Designing a nanobody against a phage tail terminator protein

How can one binder cover greasy side chains and also satisfy the charged groups beside them? That is the problem posed by this site on a phage tail terminator family protein from Weissella cibaria, where strands and loops mix aromatic, aliphatic and acidic residues. Burying nonpolar surface is generally favorable, but taking water away from a carboxylate is costly unless a partner replaces it.

The target sequence is: MDIASVVATTLKRLFPGVPVNRETQADGSFTMPSFFVSELETQATSKPNEEQMRRYNFNVVYLLDPNGPQAEQNALAKDVILSQMDYLTDESGKELYKTKGLTTDINDGDLSISFYVQVRMQKESGAPFDEGQMTHKEGLKDG

The starting binder, a nanobody of 113 residues, is: QVQLQESGGGLVQPGGSLRLSCAASGTIDNSLLMGWYRQAPGKERELVASILNTGGTSYAESVEGRFTISRDNVKNTLYLQMNSLKPEDTAMYYCRDHFRGSWGQGTQVTVSS

Backbone model:
């Protein structure tokens, strides 16, 4: 359940060559432009039928290249996010997570992106032995 | 929410140095990305330098080699050491927490030729 990794993978796909950083970035300088992903609080709600709904909240900052035109960079990145980030995809491209509440804001040089992802989790069901001893339909002794 | 207060600006001759400070009202330990911006009269506010909570930095080309951003997470303070100042560095300087901060009042740096 590392949804932040899926966020990072999706951003790298949408913005080739732009680094995506998480809170565990290594020492040294970092380049611009870059994305910075912050995972906020995760909420969980129990549901009937042994389901759990989890809500993963994210805030992402696009830090533009200060040596280029600022408004153009943010506007282009905003357009890509709004038009192409309805879904997050994992590294395999097979798992899809719908982004919800996708909101962008440009505030004097920064592009901020907020959204959440809801994931239905099935609690581990009881061992098959609730019905496993129904396989007490045992074979005949000695054949 | 974190409130930020800039200080340390002033009038300085070309080639001089200043150190700007940005005091935070709360902890900045978990402030992933902080930075300094500047705004000269008649111009847009521009990013000057950024620093990660782990110490990684990045600079605008116009100030690289002359300015050094740093942070003290114990004192909850962000700094900008400005050396070899030029008239082009004249601006109002603002600090920012990119995820949590609003803009403060700024501190004026004036480099007179």
């Amino acid at each position: 359940m590392d949804i932040a990794s899926v966020v990072a993978t999706t951003l790298k796909r949408l913005f080739p060559g732009v680094p995506v950083n998480r809170e565990t970035q290594a020492d040294g300088s970092f380049t611009m432009p870059s994305f910075f992903v912050s995972e906020l609080e995760t909420q969980a709600t129990s549901k009937p039928n042994e389901e759990q709904m989890r809500r993963y909240n994210f805030n992402v900052v696009y830090l533009l290249d200060p040596n280029g035109p600022q408004a153009e960079q943010n506007a282009l990145a905003k357009d890509v996010i709004l038009s192409q980030m309805d879904y997050l995809t994992d590294e395999s491209g097979k798992e899809l997570y719908k982004t919800k509440g996708l909101t962008t804001d440009i505030n004097d040089g920064d592009l901020s992106i907020s959204f959440y992802v809801q994931v239905r989790m099935q609690k581990e069901s009881g061992a098959p032995f609730d019905e496993g001893q129904m396989t007490h339909k045992e074979g005949l002794k000695d054949g | 929410q974190v409130q930020l207060q800039e200080s340390g600006g002033g009038l300085v001759q070309p080639g001089g140095s200043l150190r700007l400070s940005c005091a935070a009202s709360g902890t900045i330990d978990n402030s992933l990305l902080m930075g300094w911006y500047r705004q000269a009269p008649g111009k847009e506010r521009e990013l000057v330098a950024s620093i990660l909570n782990t110490g990684g930095t990045s600079y605008a080309e116009s100030v690289e080699g002359r300015f050094t951003i740093s942070r003290d997470n114990v004192k909850n303070t962000l700094y900008l050491q400005m050396n070899s100042l030029k008239p082009e560095d004249t601006a109002m300087y603002y600090c920012r927490d990119h995820f949590r901060g609003s803009w403060g009042q700024g501190t004026q740096v004036t480099v007179s030729s």

Every structure and binding effect described here is computed rather than measured. Residues are numbered sequentially along each chain, without an antibody numbering scheme, and belong to the binder unless assigned to the target. Each design is made from the baseline, the best design so far, and compared with it. The first baseline is the starting nanobody, which cannot be placed reliably on the target.

1. Problem: True or false: with S58R/R96Y, in the binding loops CDR2 and CDR3, the binder is predicted to bind less well than the baseline. Solution: True. One arginine is added and another removed, but neither design has a dependable pose, so contacts cannot explain the decline. Both edits are dropped.

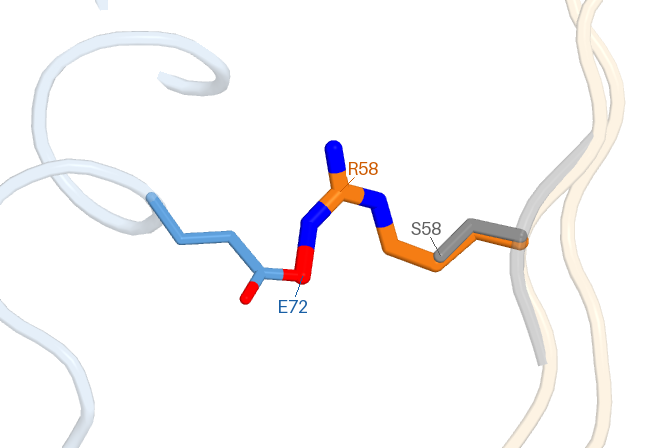
S58R near target E72, with the old binder laid onto the new pose, the old side chain in gray, the new in orange and the target in blue. Throughout, dashed lines are the polar contacts of just the one model drawn; some don't hold up in repeat predictions, and the text doesn't count them.

2. Problem: How does predicted affinity change with L33I in CDR1? Solution: It falls, and L33 stays. Isoleucine matches leucine in size but branches closer to the backbone. Shape may therefore matter here, although the binding geometry is uncertain both before and after.

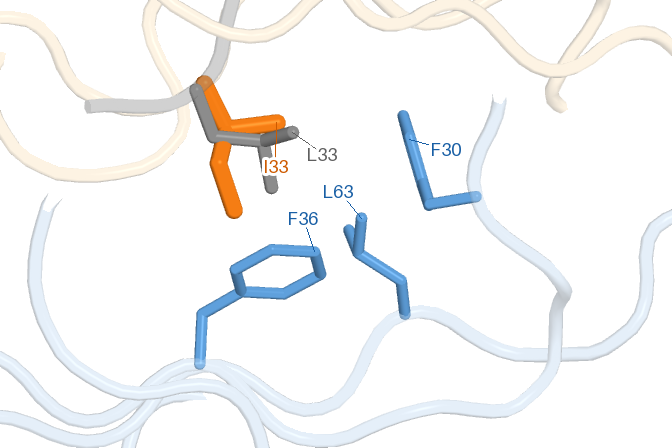
L33I with target F30, F36 and L63.

3. Problem: How should F99Y, in CDR3, rank against the baseline in predicted binding? Solution: Below it. The edit adds only a hydroxyl to the ring, and without a trustworthy placement of either design, we cannot say what that group meets. F99 is retained.

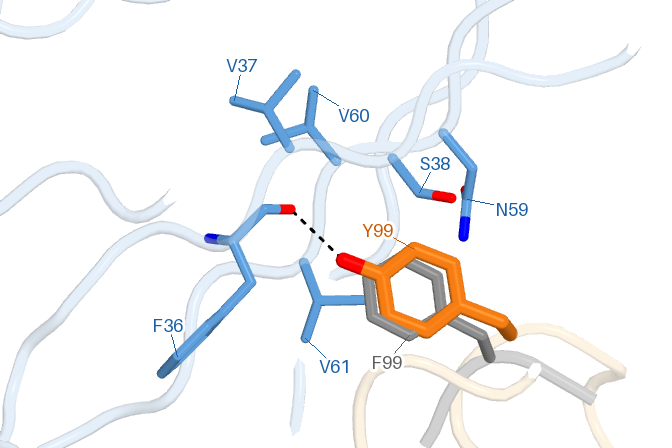
F99Y with target F36, V37, S38, N59, V60 and V61.

4. Problem: A colleague expects L33M, in CDR1, to bind more poorly than the baseline. Does the prediction agree? Solution: Yes. Flexible, unbranched methionine fails to replace leucine, as isoleucine does, which suggests that hydrophobicity alone is insufficient. The pose remains unresolved, and the baseline stands.

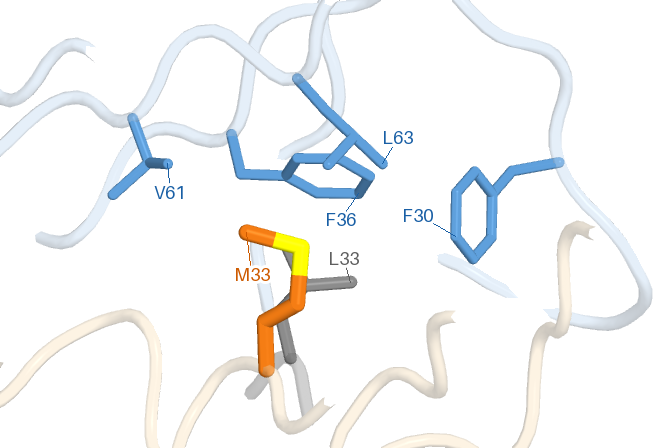
L33M with target F30, F36, V61 and L63.

5. Problem: True or false: with Y59F in CDR2, predicted binding no longer matches the baseline. Solution: False; it is about the same. The design without the hydroxyl can be placed on the target, but F59 only grazes target M32. The edit is not carried forward.

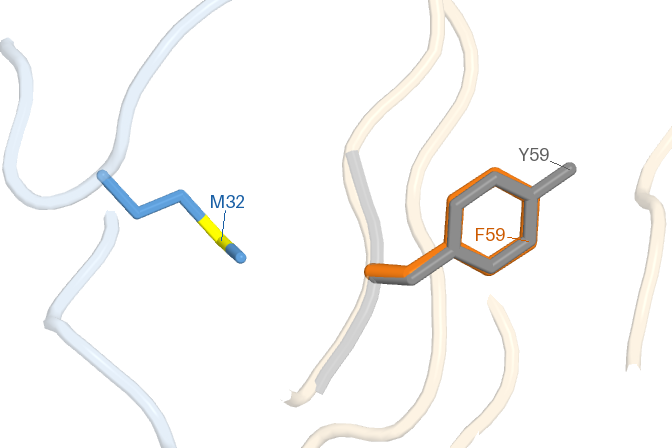
Y59F with target M32.

6. Problem: What happens to predicted affinity with G56S in CDR2? Solution: It rises, and this design becomes the baseline. The glycine version has no settled pose, whereas S56 hydrogen-bonds to the backbone of target loop residues D27 and G28. Serine may help through these bonds, or by making CDR2 less flexible than glycine does.

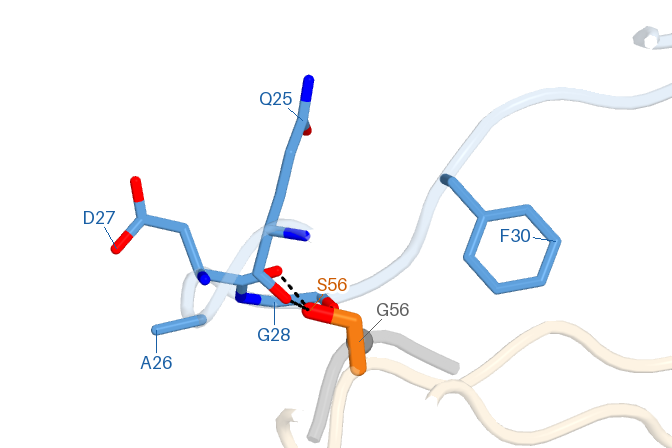
G56S with target Q25, A26, D27, G28 and F30.

7. Problem: Where does S50T/H98S, in CDR2 and CDR3, rank in predicted binding? Solution: Below the baseline. Beforehand, S50 rests against target F30, while H98 touches target V61 and hydrogen-bonds to target D110. Afterwards the binder has no reliable placement. Serine may be too short at position 98, or threonine too crowded at 50; the pair cannot tell us which. Neither is kept.

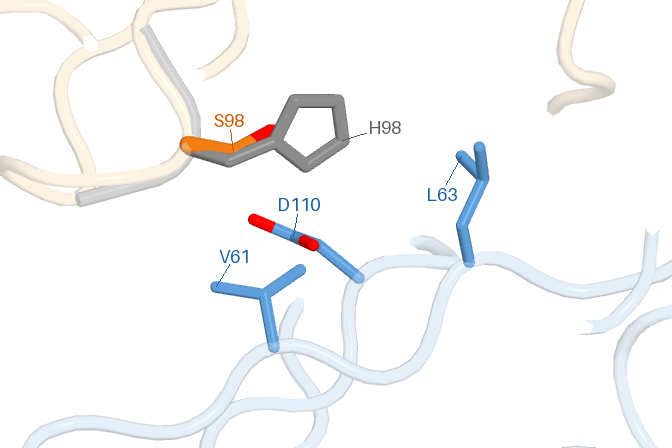
H98S, with the variant laid onto the earlier design's pose, beside target V61, L63 and D110.

8. Problem: Is a colleague justified in expecting R96K, in CDR3, to weaken binding? Solution: Yes, predicted binding is weaker. R96 forms a salt bridge with target D110, and with lysine the pose becomes uncertain. Since both are positively charged, arginine's longer reach and broad guanidinium group probably matter. R96 stays.

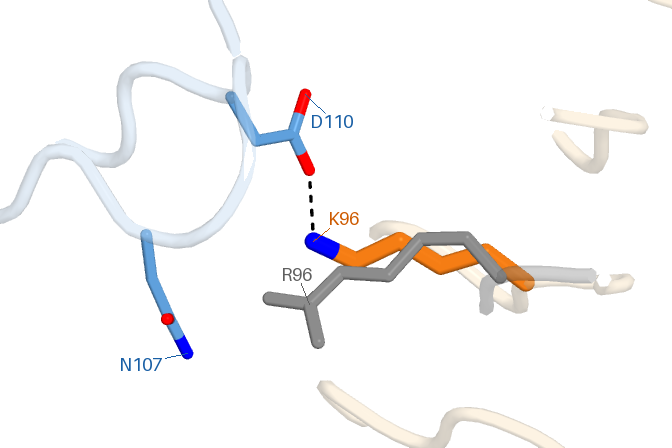
R96K with target N107 and D110.

9. Problem: True or false: with L32F in CDR1, the binder is predicted to bind less well than the baseline. Solution: False; it is predicted to bind better. L32 has no consistent partner, while F32 lies against target N21, R22, E23, F36 and V37. The larger ring appears to reach surface that leucine misses. The gain comes despite two lost hydrogen bonds, from the L47 backbone to target Q70 and from S58 to the backbone of target F30. L32F joins the baseline.

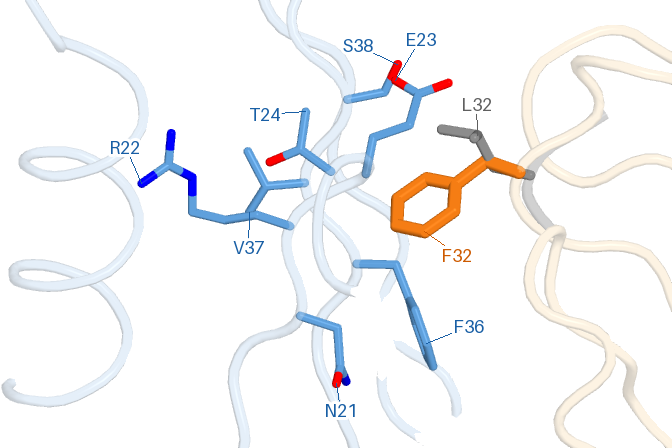
L32F with target N21, R22, E23, F36 and V37.

10. Problem: How does predicted affinity respond to S56A/S58A/G101K, spanning CDR2 and CDR3? Solution: It rises, and all three edits are kept. Position 56 gives up its hydrogen bond to target G28 but extends its packing from target F30 to G28 and S29 as well. A58 contacts target F30 and M32, as serine does. K101 brushes target S112 and S114, where glycine has no lasting contact, and F32 loses target V37. Alanine plausibly suits the greasy part of this target loop, though no edit can be credited alone. The hydroxyl at 56 is evidently dispensable in this combination.

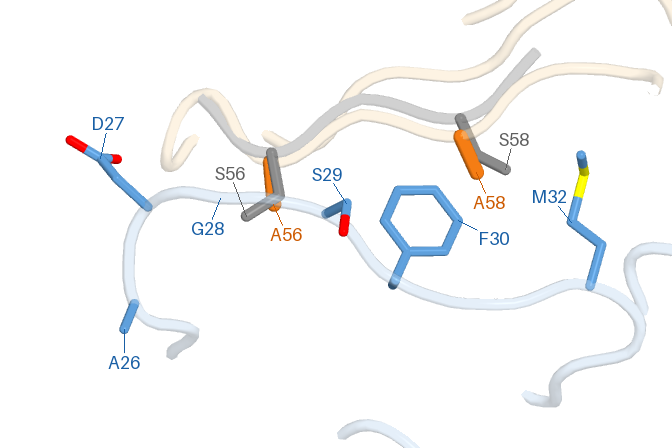
S56A/S58A with target G28, S29, F30 and M32.

11. Problem: How should F99Y, in CDR3, rank in predicted binding against the present baseline? Solution: Below it, as before. F99 nestles against target strand residues F36, S38, N59, V60 and V61, whereas Y99 only skims target E23, S38 and L40. Packing also disappears between F32 and target R22, and between H98 and target D110. The hydroxyl probably lacks room or a polar partner where phenylalanine sits. F99 remains.

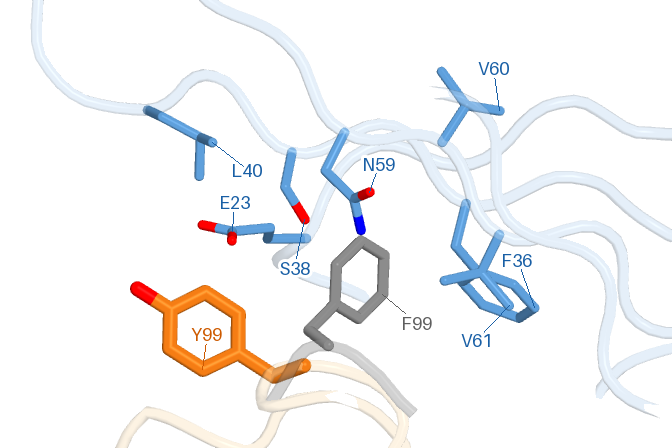
F99Y with target E23, F36, S38, L40, N59, V60 and V61.

12. Problem: A colleague thinks L52H/R96N/F99I, in CDR2 and CDR3, will bind more poorly than the baseline. Is that the prediction? Solution: Yes, and the edits are discarded. H52 keeps leucine's contacts with target Q25, F30 and F36 and adds a hydrogen bond to the backbone of target E23. The salt bridge to target D110 gives way to hydrogen bonds from N96 and Y37. I99 scarcely reaches target S38, N59 and V61, while F32 loses target R22 and H98 loses target V61. The new polar bonds seemingly cannot repay the lost charge pairing and ring packing.

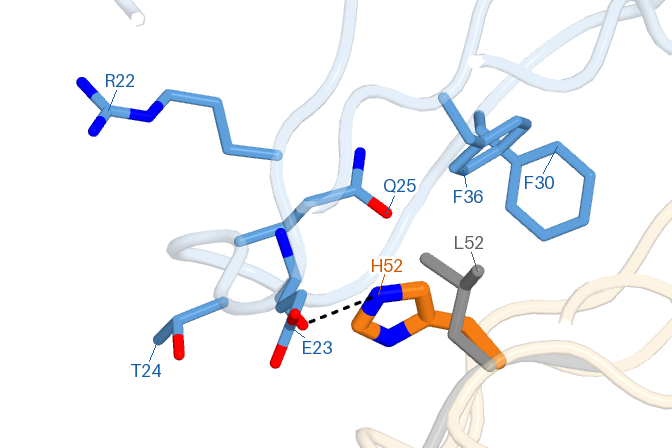
L52H with target E23, Q25, F30 and F36.

13. Problem: True or false: with S50G in CDR2, predicted binding falls short of the baseline. Solution: True. Serine sits against the ring of target F30, which glycine hardly reaches. Removing even this small side chain may leave a gap or loosen the backbone. S50 is retained.

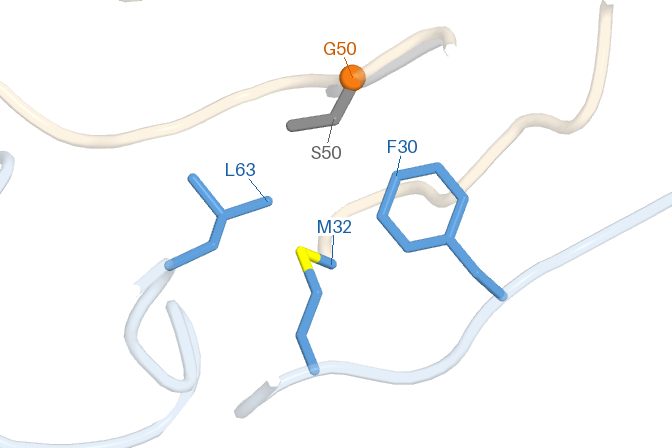
S50G with target F30, M32 and L63.

14. Problem: What does L52V, in CDR2, do to predicted affinity? Solution: It holds roughly steady. The shorter valine keeps target F30 and F36 but loses target Q25, and E61 stops packing against target N67. This suggests that the two aromatic rings are the partners that count at position 52. With no gain, the baseline keeps leucine.

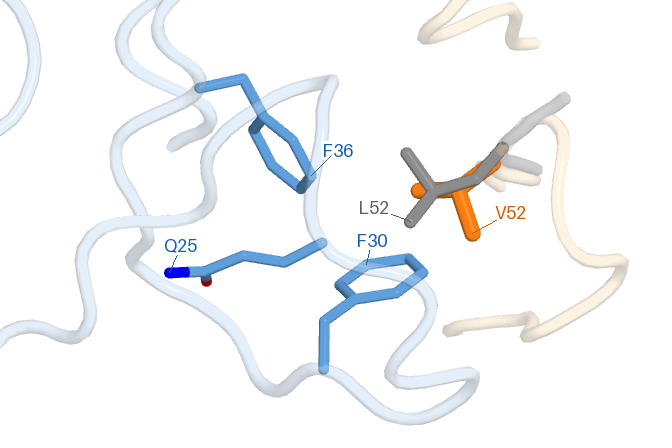
L52V with target Q25, F30 and F36.

15. Problem: Where does F32Q/I51M/G55H, in CDR1 and CDR2, rank in predicted binding? Solution: About level with the baseline, which stays. Q32 gives up the ring's contacts with target R22, E23 and F36, while positions 51 and 55 remain marginal, near target F30 and G28 respectively. Elsewhere, L33 gains target V61, Y37 gains target G109 and H98 gains target L63, although R96 loses its packing against target D110. These shifts may offset the missing ring, so F32 is not essential in every setting.

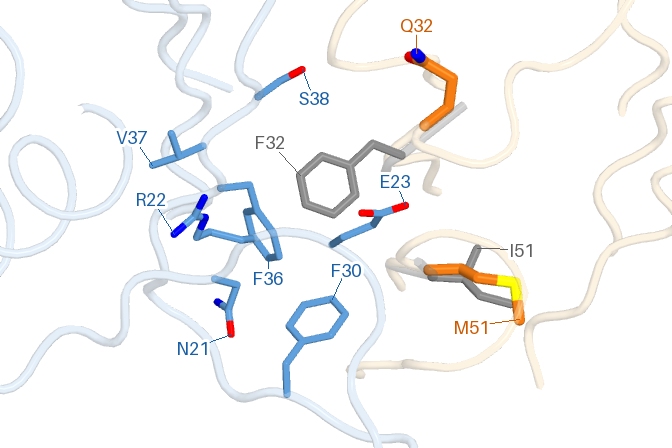
F32Q/I51M with target R22, E23, F30 and F36.

16. Problem: Would you side with a colleague who expects L33F, in CDR1, to bind more poorly? Solution: Yes, predicted binding is far worse. L33 fits against target F36 and L63, and with phenylalanine the binder can no longer be placed with confidence. The ring may overfill this space. Together with the isoleucine and methionine results, this points to a preference for leucine's particular shape, and L33 stays.

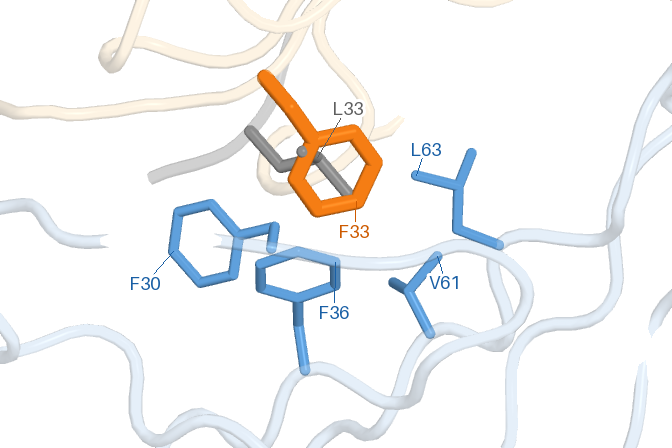
L33F with target F30, F36, V61 and L63.

17. Problem: True or false: with L52M/H98Y, in CDR2 and CDR3, the binder is predicted to bind less well than the baseline. Solution: False; predicted binding improves, and both edits are kept. M52 holds target F30 and F36 but lets go of target Q25. Y98 keeps histidine's packing against target V61 and D110, loses the hydrogen bond to the latter, and adds target L63. F32 regains target V37, while L33 loses target L63, R45 loses target D108 and A56 loses target G28. Tyrosine's wider coverage is a plausible cause, but neither edit is tested alone.

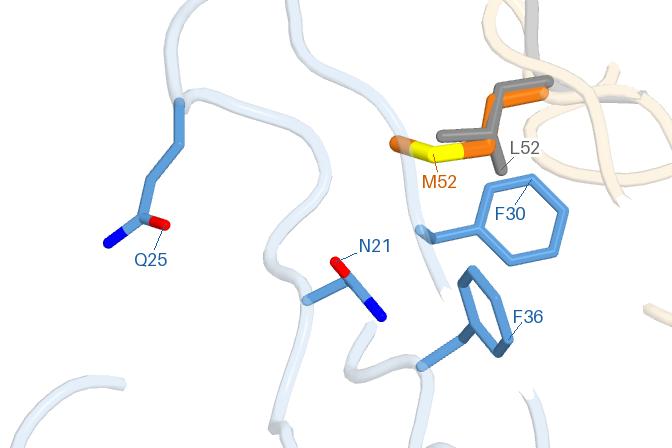
L52M with target N21, Q25, F30 and F36.

This last design is the best overall and is predicted to bind far better than the start, with a confidently modelled interface. It carries L32F/L52M/G56A/S58A/H98Y/G101K.

Its sequence is: QVQLQESGGGLVQPGGSLRLSCAASGTIDNSFLMGWYRQAPGKERELVASIMNTGATAYAESVEGRFTISRDNVKNTLYLQMNSLKPEDTAMYYCRDYFRKSWGQGTQVTVSS

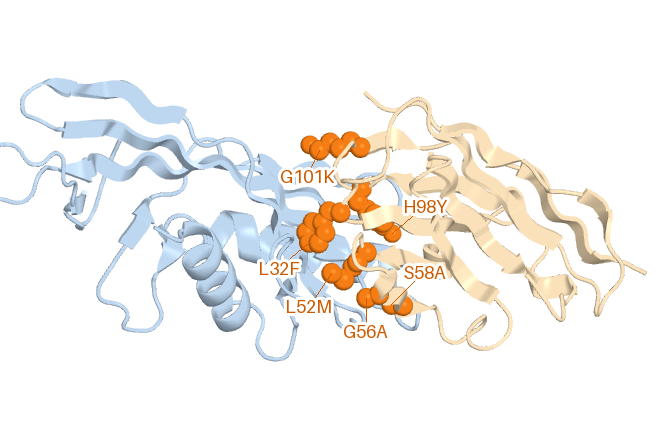
The whole final complex, with the target in pale blue, the binder in pale orange and the side chains that differ from the start as orange spheres.

What, then, does this target want from a binder? On its strands, the predictions favor closely fitted, largely nonpolar side chains. F99 covers the patch around target F36 and V61, and L33 meets target F36. Phenylalanine at 32 extends coverage toward target R22 and E23. Tyrosine at 98, favored together with M52, spans target V61, L63 and D110.

Around target F30 and M32, the predictions favor small side chains: serine at 50 and, as part of a combined change, alanine at 56 and 58. Position 52 accepts leucine, valine or methionine against target F30 and F36. At the acidic loop, arginine at 96 is the preferred partner for target D110. The framework completes the modelled interface, although no edit tests it: L47, A60 and E61 meet the target loop around P66 and N67, while Y37 and W103 meet target N107 to G109.

The predictions argue against tyrosine at 99, lysine at 96, glycine at 50, and isoleucine, methionine or especially phenylalanine at 33. Several of these swaps look conservative, so the advice is to preserve side-chain shape at these positions as well as charge and hydrophobicity.